Biochemist: How does a binder grip a surface where acidic side chains lie among exposed hydrophobic ones? That is the problem posed by this FeS cluster biogenesis domain-containing protein from Bacillales.

The target is: MDQTVQKLIDWLDAHATTTIVIKKQELEDLDTVHFQLETVEYRTAEDTIDDYLDDALILRGSGNTLNADGELVPLPQHSYEIAVSGLRLDNLGEDNAELQTDRAKYALSIS

The starting 71-residue minibinder is: QSMLDRIFRLAQTGRDKLIDAIKELQAKLGSKSEEYAKKISEALEEVSKNKGTNRMFVVVKFVNEIRKLQQ

Predicted complex (target, then binder):
């Protein structure tokens, strides 16, 4: 496992039991999830049957997505995945993280 | 159902594969009732837009709607 991924895992583990606001930008798509984090796991692409899934961090807990009207809508699963291919950490602060992957940019903050 | 689980995961990782997965669901459920056909068509249309999309919300709404129809 890449040391950069381990640093992100350590940051997430340090914030377990908090609600993390995850803002993701992929091309022109922008979404926001409020995720009450319980645990984080690492999954390799070799462990998936689906050829389209990358190595990822699996955040376990409960979450809501924010719509354009400001309403929170529960996620249908107790997980959130961050694909970590090409992970770069632009910032790891006490209460925020900024990172990029081959797929997207993420801003994480503690609510 | 595993197809809905896959659709939710693809919302996080791949727009093109998300469209393919919704089309697979359309093939299996689209003729089951007019309501399935309508909800699947609406989701496919929204995901296929080229302008900035709240992809997570579109998919979450869709998955929840389909699960309600299956009850």
């Amino acid at each position: 496992m890449d040391q950069t991924v381990q640093k992100l895992i350590d940051w997430l583990d340090a914030h377990a039991t908090t609600t993390i606001v995850i803002k993701k930008q992929e091309l022109e798509d922008l979404d926001t999830v409020h995720f009450q984090l319980e645990t984080v796991e690492y999954r390799t692409a070799e462990d998936t049957i689906d050829d389209y899934l990358d190595d990822a961090l699996i955040l376990r807990g409960s979450g809501n997505t924010l719509n354009a009207d400001g309403e929170l809508v529960p996620l249908p699963q107790h997980s959130y995945e961050i694909a970590v291919s090409g992970l770069r950490l632009d910032n790891l602060g006490e209460d925020n993280a900024e990172l990029q992957t081959d797929r997207a940019k993420y801003a994480l903050s503690i609510s | 159902q595993s197809m809905l689980d896959r659709i939710f995961r693809l919302a996080q990782t791949g727009r093109d594969k998300l469209i393919d997965a919704i089309k697979e669901l359309q093939a299996k459920l689209g003729s089951k009732s007019e309501e399935y056909a309508k909800k699947i068509s609406e989701a496919l249309e929204e995901v296929s837009k080229n302008k900035g999309t709240n992809r997570m919300f579109v998919v979450v709404k869709f998955v929840n709607e389909i699960r309600k129809l299956q009850q």

Structural biologist: It must cover nonpolar patches without stranding charges away from water. All structures and binding outcomes here are computed, not measured.

Biochemist: Does a binder with lysine in place of Thr53 and proline in place of Asn54 outperform the start?

Structural biologist: No, they are predicted to perform alike, so the start remains the parent sequence. These loop positions lose hydrogen bonds to target Asp29, Leu30 and Leu66, while the proline settles against target Asn67 and Ala68, perhaps compensating.

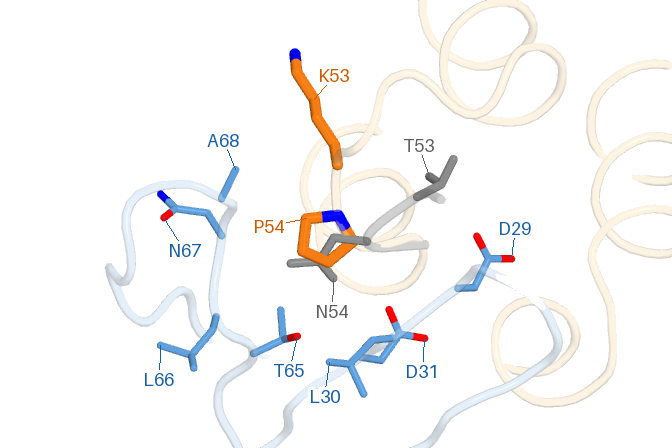
Binder positions 53 and 54 change to lysine and proline (old gray, new orange) near target Asp29 and Asn67 (blue). In every panel, a dashed line is a polar contact in that particular model; only those that persist from model to model count as bonds in the text.

Biochemist: Would isoleucine in place of both Asp20 and Asn54, with tyrosine in place of Phe57, leave binding unaffected?

Structural biologist: No, predicted binding rises, and all three mutations carry forward. Ile20 on helix 2 meets target Tyr52, where aspartate had no steady partner. Ile54 loses the bond to target Leu66, and Tyr57 trades target Val73 for Ala68. Covering an aromatic ring may help, but no mutation is isolated.

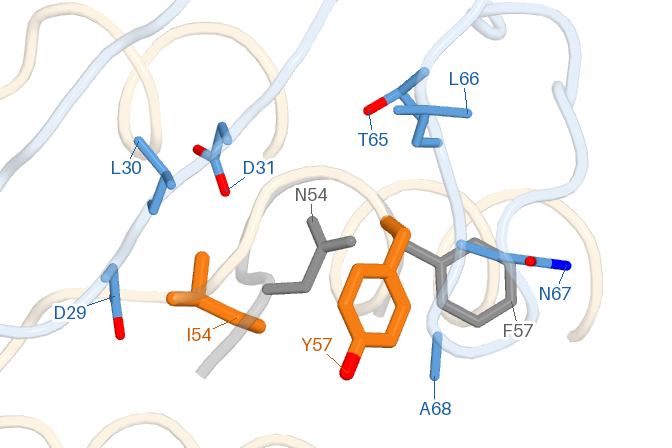
Tyrosine replaces binder Phe57 and isoleucine Asn54, near target Leu66, Asn67 and Ala68.

Biochemist: How would lysine in place of Arg6, glutamate in place of Asn50 and leucine in place of Arg55 change engagement?

Structural biologist: Modelled engagement weakens greatly. Lys6 keeps the salt bridge to target Asp50, Glu50 only grazes the target, and Leu55 leaves target Asp29. Making the binder more negative beside an acidic stretch may be the cost.

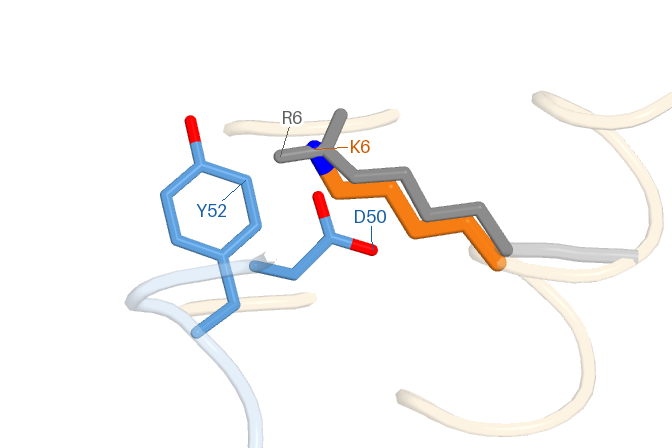
Lysine replaces binder Arg6 near target Asp50 and Tyr52.

Biochemist: Tell me plainly whether glutamine in place of Tyr57 with lysine in place of Arg67 helps or harms.

Structural biologist: It harms predicted binding severely. On helix 4, Gln57 gains a hydrogen bond to target Ala68, but Lys67 loses arginine's bond to the backbone of target Pro76, possibly for lack of reach.

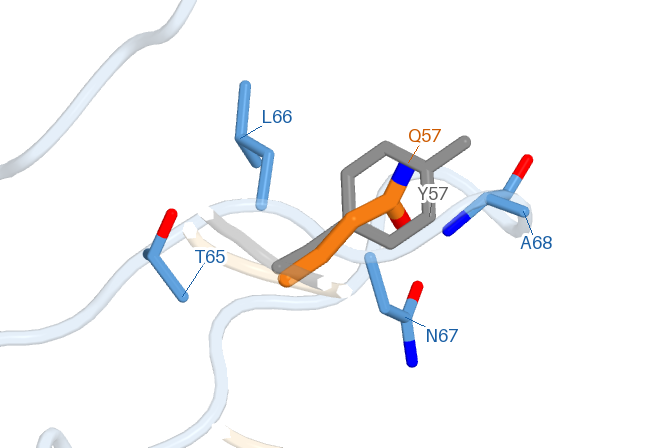
Glutamine replaces binder Tyr57 near target Asn67 and Ala68.

Biochemist: In what direction, if any, would valine in place of Phe8 and leucine in place of Met56 move binding?

Structural biologist: It stays about level in the prediction, so neither is kept. Val8 loses target Leu75 and Leu56 loses target Tyr80, but both remain hydrophobic and retain their other partners.

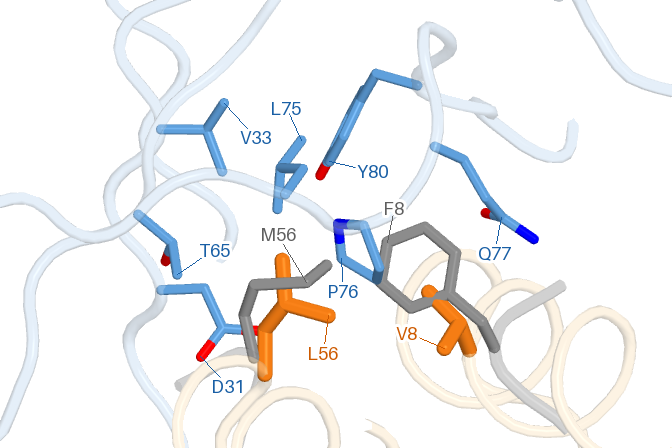
Valine replaces binder Phe8 and leucine Met56, near target Leu75, Pro76 and Tyr80.

Biochemist: Does methionine in place of Gln12, with asparagine in place of Tyr57, outperform the parent sequence?

Structural biologist: Yes, it is predicted to, and both are kept. Met12 on helix 1 gives up a hydrogen bond to target Glu81 but lies against target Tyr80, plausibly a good match for its flexible, nonpolar chain. Asn57 retains target Asn67 and loses Ala68.

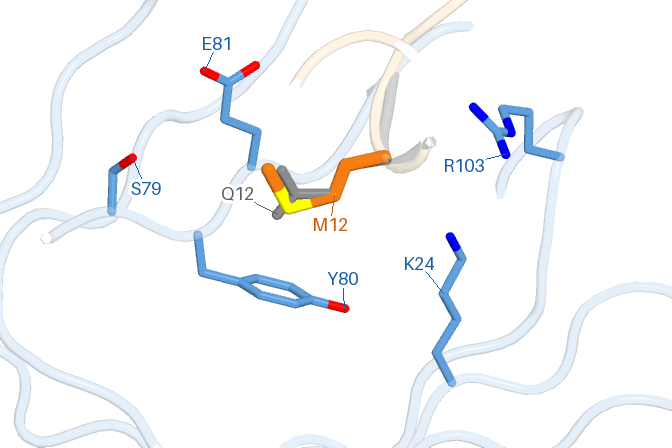
Methionine replaces binder Gln12 near target Tyr80 and Glu81.

Biochemist: Is binding unaffected by alanine in place of Asn50, histidine in place of Arg55 and isoleucine in place of Arg67?

Structural biologist: No, predicted binding drops sharply. The arginines had contacted target Asp29 and Pro76, but this variant cannot be placed reliably, so no new contacts explain the loss.

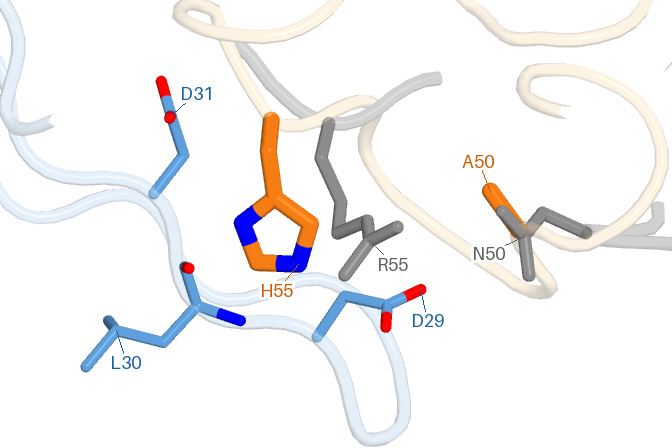
Histidine replaces binder Arg55 and alanine Asn50, with target Asp29 and Asp31 shown.

Biochemist: How would methionine in place of Phe8 and glutamate in place of Arg15 change engagement?

Structural biologist: It is expected to weaken. Arg15's salt bridge to target Asp54 becomes a presumably repulsive pairing of acids, and Met8 keeps target Pro76 but loses Gln77.

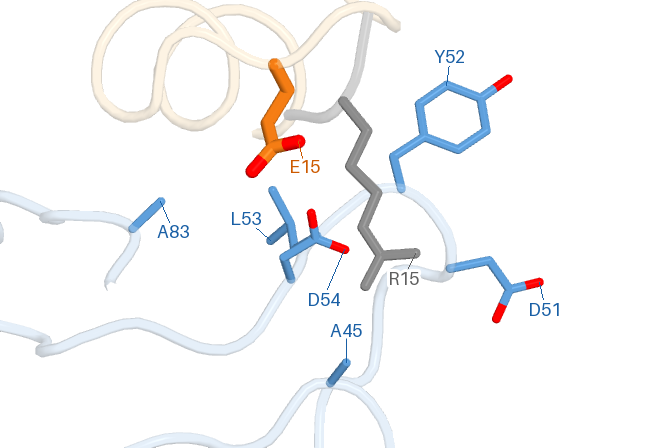
Glutamate replaces binder Arg15 near target Asp54.

Biochemist: Do tyrosine in place of Ala11, glutamate in place of Met12 and leucine in place of Asn57 help or harm?

Structural biologist: They harm computed binding greatly. Tyr11 and Glu12 both gain polar contacts with target Lys24, and Leu57 still meets target Asn67. Position 12 does lose target Tyr80, but the contacts don't readily explain so large a fall.

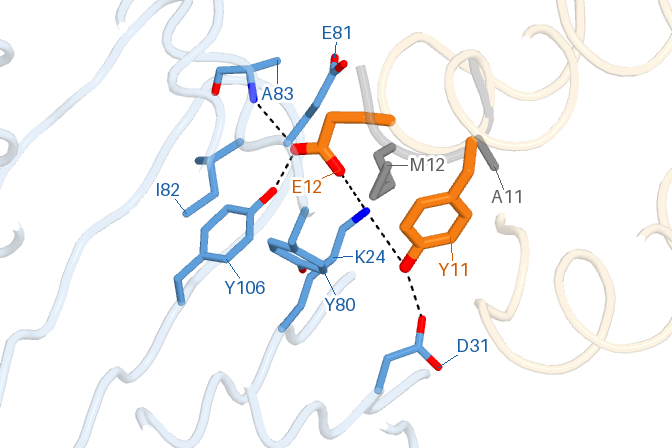
Tyrosine replaces binder Ala11 and glutamate Met12, near target Lys24 and Glu81.

Biochemist: Which way would glutamine in place of Met12 and phenylalanine in place of Asn57 move binding?

Structural biologist: Far downward, by prediction. Gln12 regains its bond to target Glu81 and Phe57 reaches target Val73, yet neighbors on helix 1 lose contacts with target Leu53, Glu81 and Arg103. That helix may sit better with methionine.

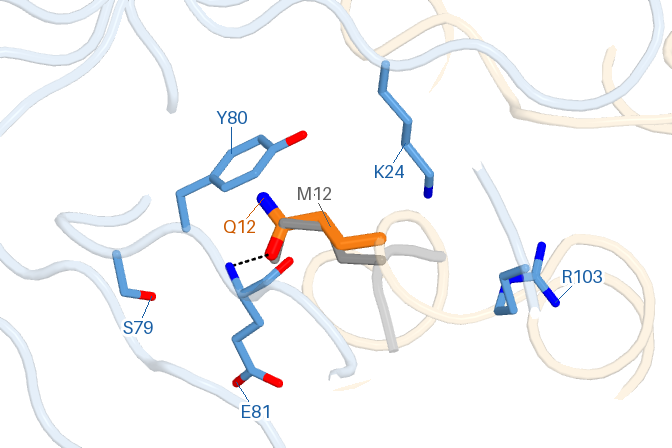
Glutamine replaces binder Met12 near target Lys24, Tyr80 and Glu81.

Biochemist: Does aspartate in place of Arg9, with tyrosine in place of Leu10 and isoleucine in place of Met12, outperform the parent sequence?

Structural biologist: No, it is predicted to underperform badly, with no dependable binding geometry. The old side chains covered target Tyr52, Leu53, Tyr80 and Glu81, and aspartate might repel that glutamate.

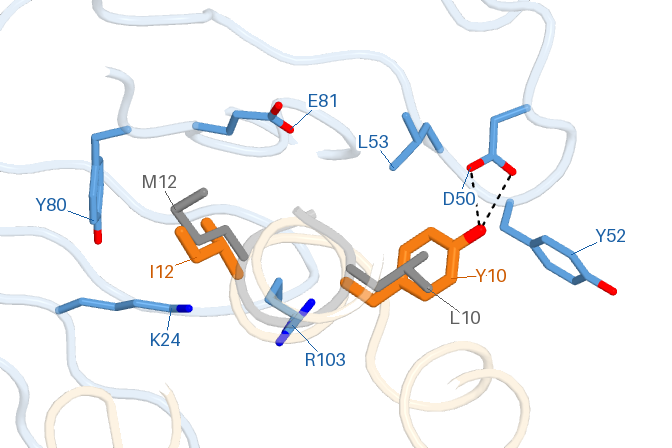
Tyrosine replaces binder Leu10 and isoleucine Met12, with target Tyr52 and Tyr80 shown.

Biochemist: Is it true that threonine in place of Asp5 and glutamine in place of Phe8 leave binding unaffected?

Structural biologist: No, modelled binding falls steeply, and the binder's placement is uncertain. Asp5 had hydrogen-bonded to target Gln77, and Phe8 had covered target Pro76, a job probably ill suited to a polar amide.

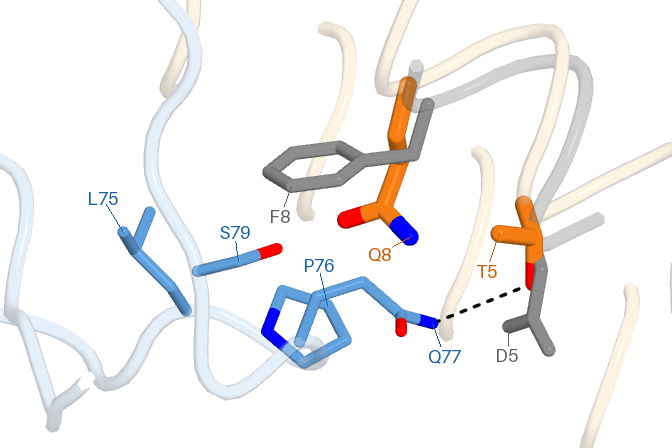
Threonine replaces binder Asp5 and glutamine Phe8, with target Pro76 and Gln77 shown.

Biochemist: How would tryptophan in place of Met12 and tyrosine in place of both Thr13 and Ile20 change engagement?

Structural biologist: Predicted engagement weakens drastically, leaving no trustworthy complex. Thr13 had fitted against target Ala56, Glu81 and Ala83, Met12 against target Tyr80, and Ile20 against target Tyr52. Three large rings may overcrowd this face.

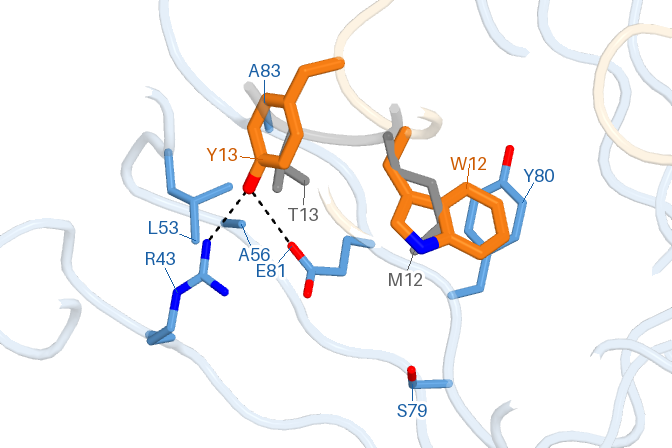
Tryptophan replaces binder Met12 and tyrosine Thr13, with target Tyr80 and Ala83 shown.

Biochemist: Plainly, do lysine in place of Thr53 and tyrosine in place of Asn57 help or harm?

Structural biologist: They help predicted binding, and both join the parent sequence. Threonine touched only target Glu26, whereas lysine adds Leu27 and salt bridges to Glu28 and Asp29. Tyr57 regains target Ala68. Charge pairing is a plausible reason, though Lys53 found no steady partner beside proline in the first trial, so context seems to matter.

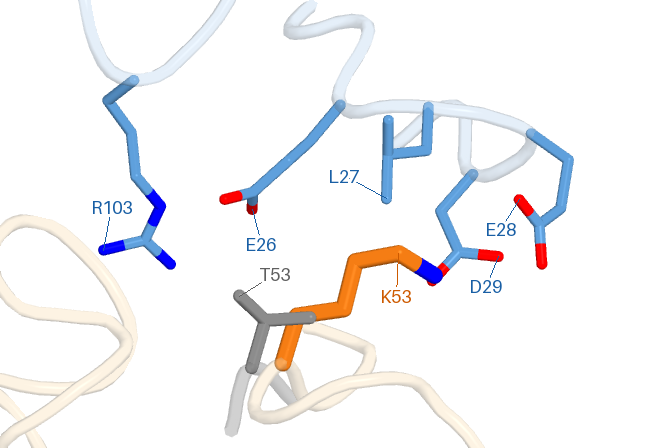
Lysine replaces binder Thr53 near target Glu26, Glu28 and Asp29.

Biochemist: In what direction would leucine in place of Thr13 and isoleucine in place of Arg55 move binding?

Structural biologist: Steeply downward, in the model. Leu13 shifts from target Glu81 to Leu53, and Ile55 loses the salt bridge to target Asp31 and the hydrogen bond to Leu30. Either mutation could be responsible.

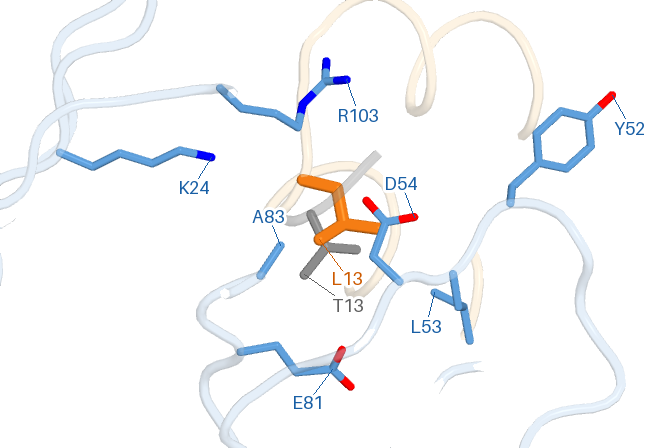
Leucine replaces binder Thr13 near target Leu53, Glu81 and Ala83.

Biochemist: Does valine in place of Phe8, with isoleucine in place of Arg55 and leucine in place of Met56, outperform the parent sequence?

Structural biologist: No, it is predicted to underperform. Leu56 keeps its partners, Val8 loses target Leu75, and Ile55 forfeits the salt bridge to target Asp31. Val8 and Leu56 together were tolerated earlier, which implicates the arginine's loss, although the parent sequence differed.

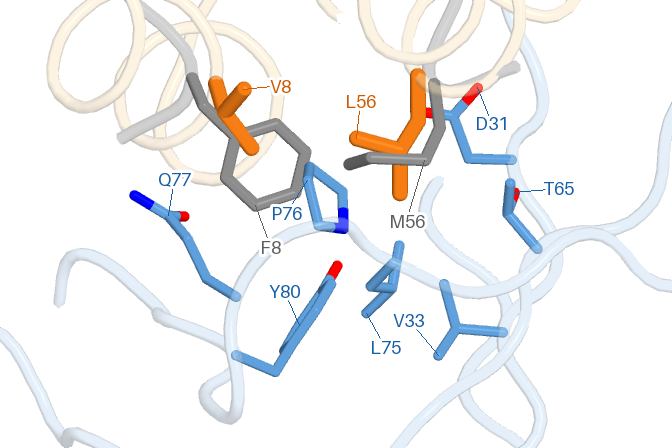
Valine replaces binder Phe8 and leucine Met56, near target Asp31, Leu75 and Pro76.

Biochemist: Would asparagine in place of Phe8, glycine in place of Ala11 and alanine in place of Glu24 leave binding unaffected?

Structural biologist: No, expected binding plunges, and no reliable arrangement emerges. The mutations remove the ring covering target Leu75 and Pro76 and the side chain hydrogen-bonded to target Tyr52. Glycine may also loosen helix 1.

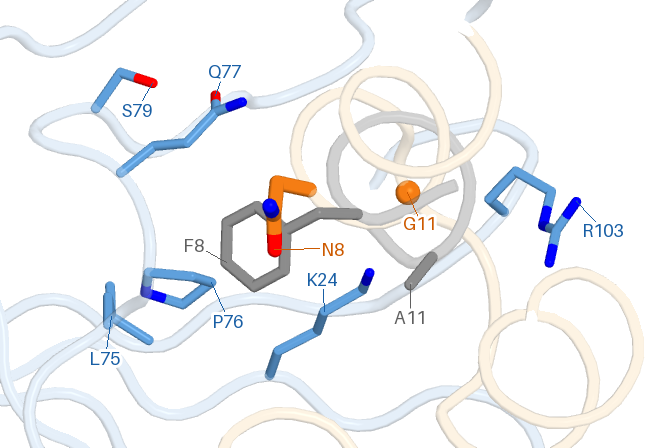
Asparagine replaces binder Phe8 and glycine Ala11, with target Pro76 and Arg103 shown.

Biochemist: Which design comes out best?

Structural biologist: The one carrying Met12, Ile20, Lys53, Ile54 and Tyr57, predicted to bind far better than the start: QSMLDRIFRLAMTGRDKLIIAIKELQAKLGSKSEEYAKKISEALEEVSKNKGKIRMYVVVKFVNEIRKLQQ

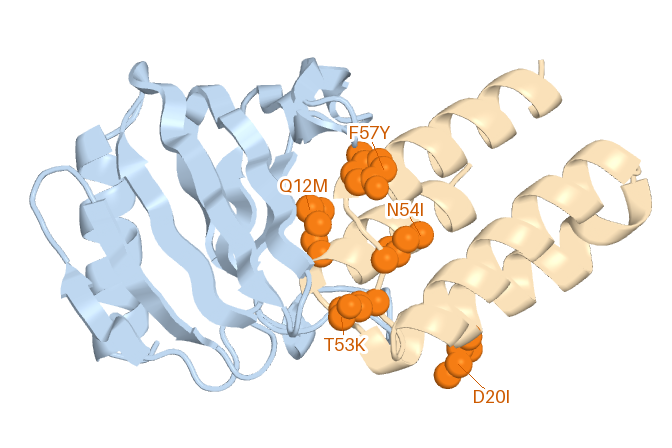
The final complex has the target in pale blue, the binder in pale orange and side chains differing from the start as orange spheres.

Biochemist: What does this target want from a binder?

Structural biologist: The predictions favor hydrophobic cover: binder Phe8 over target Leu75 and Pro76, Met12 against target Tyr80, Ile20 against target Tyr52, and Met56 against target Thr65 and Leu75. They also favor positive side chains at binder positions 6, 15, 53 and 55 facing the target's acids, and Arg67 reaching its backbone. Both tyrosine and asparagine at binder position 57 appear in improved designs.

Because the mutations come in groups, individual preferences remain inferences. On the binder, the predictions argue against polar residues at 8 and 12, bulk at 13, an acid at 15, and giving up Arg55 or Arg67.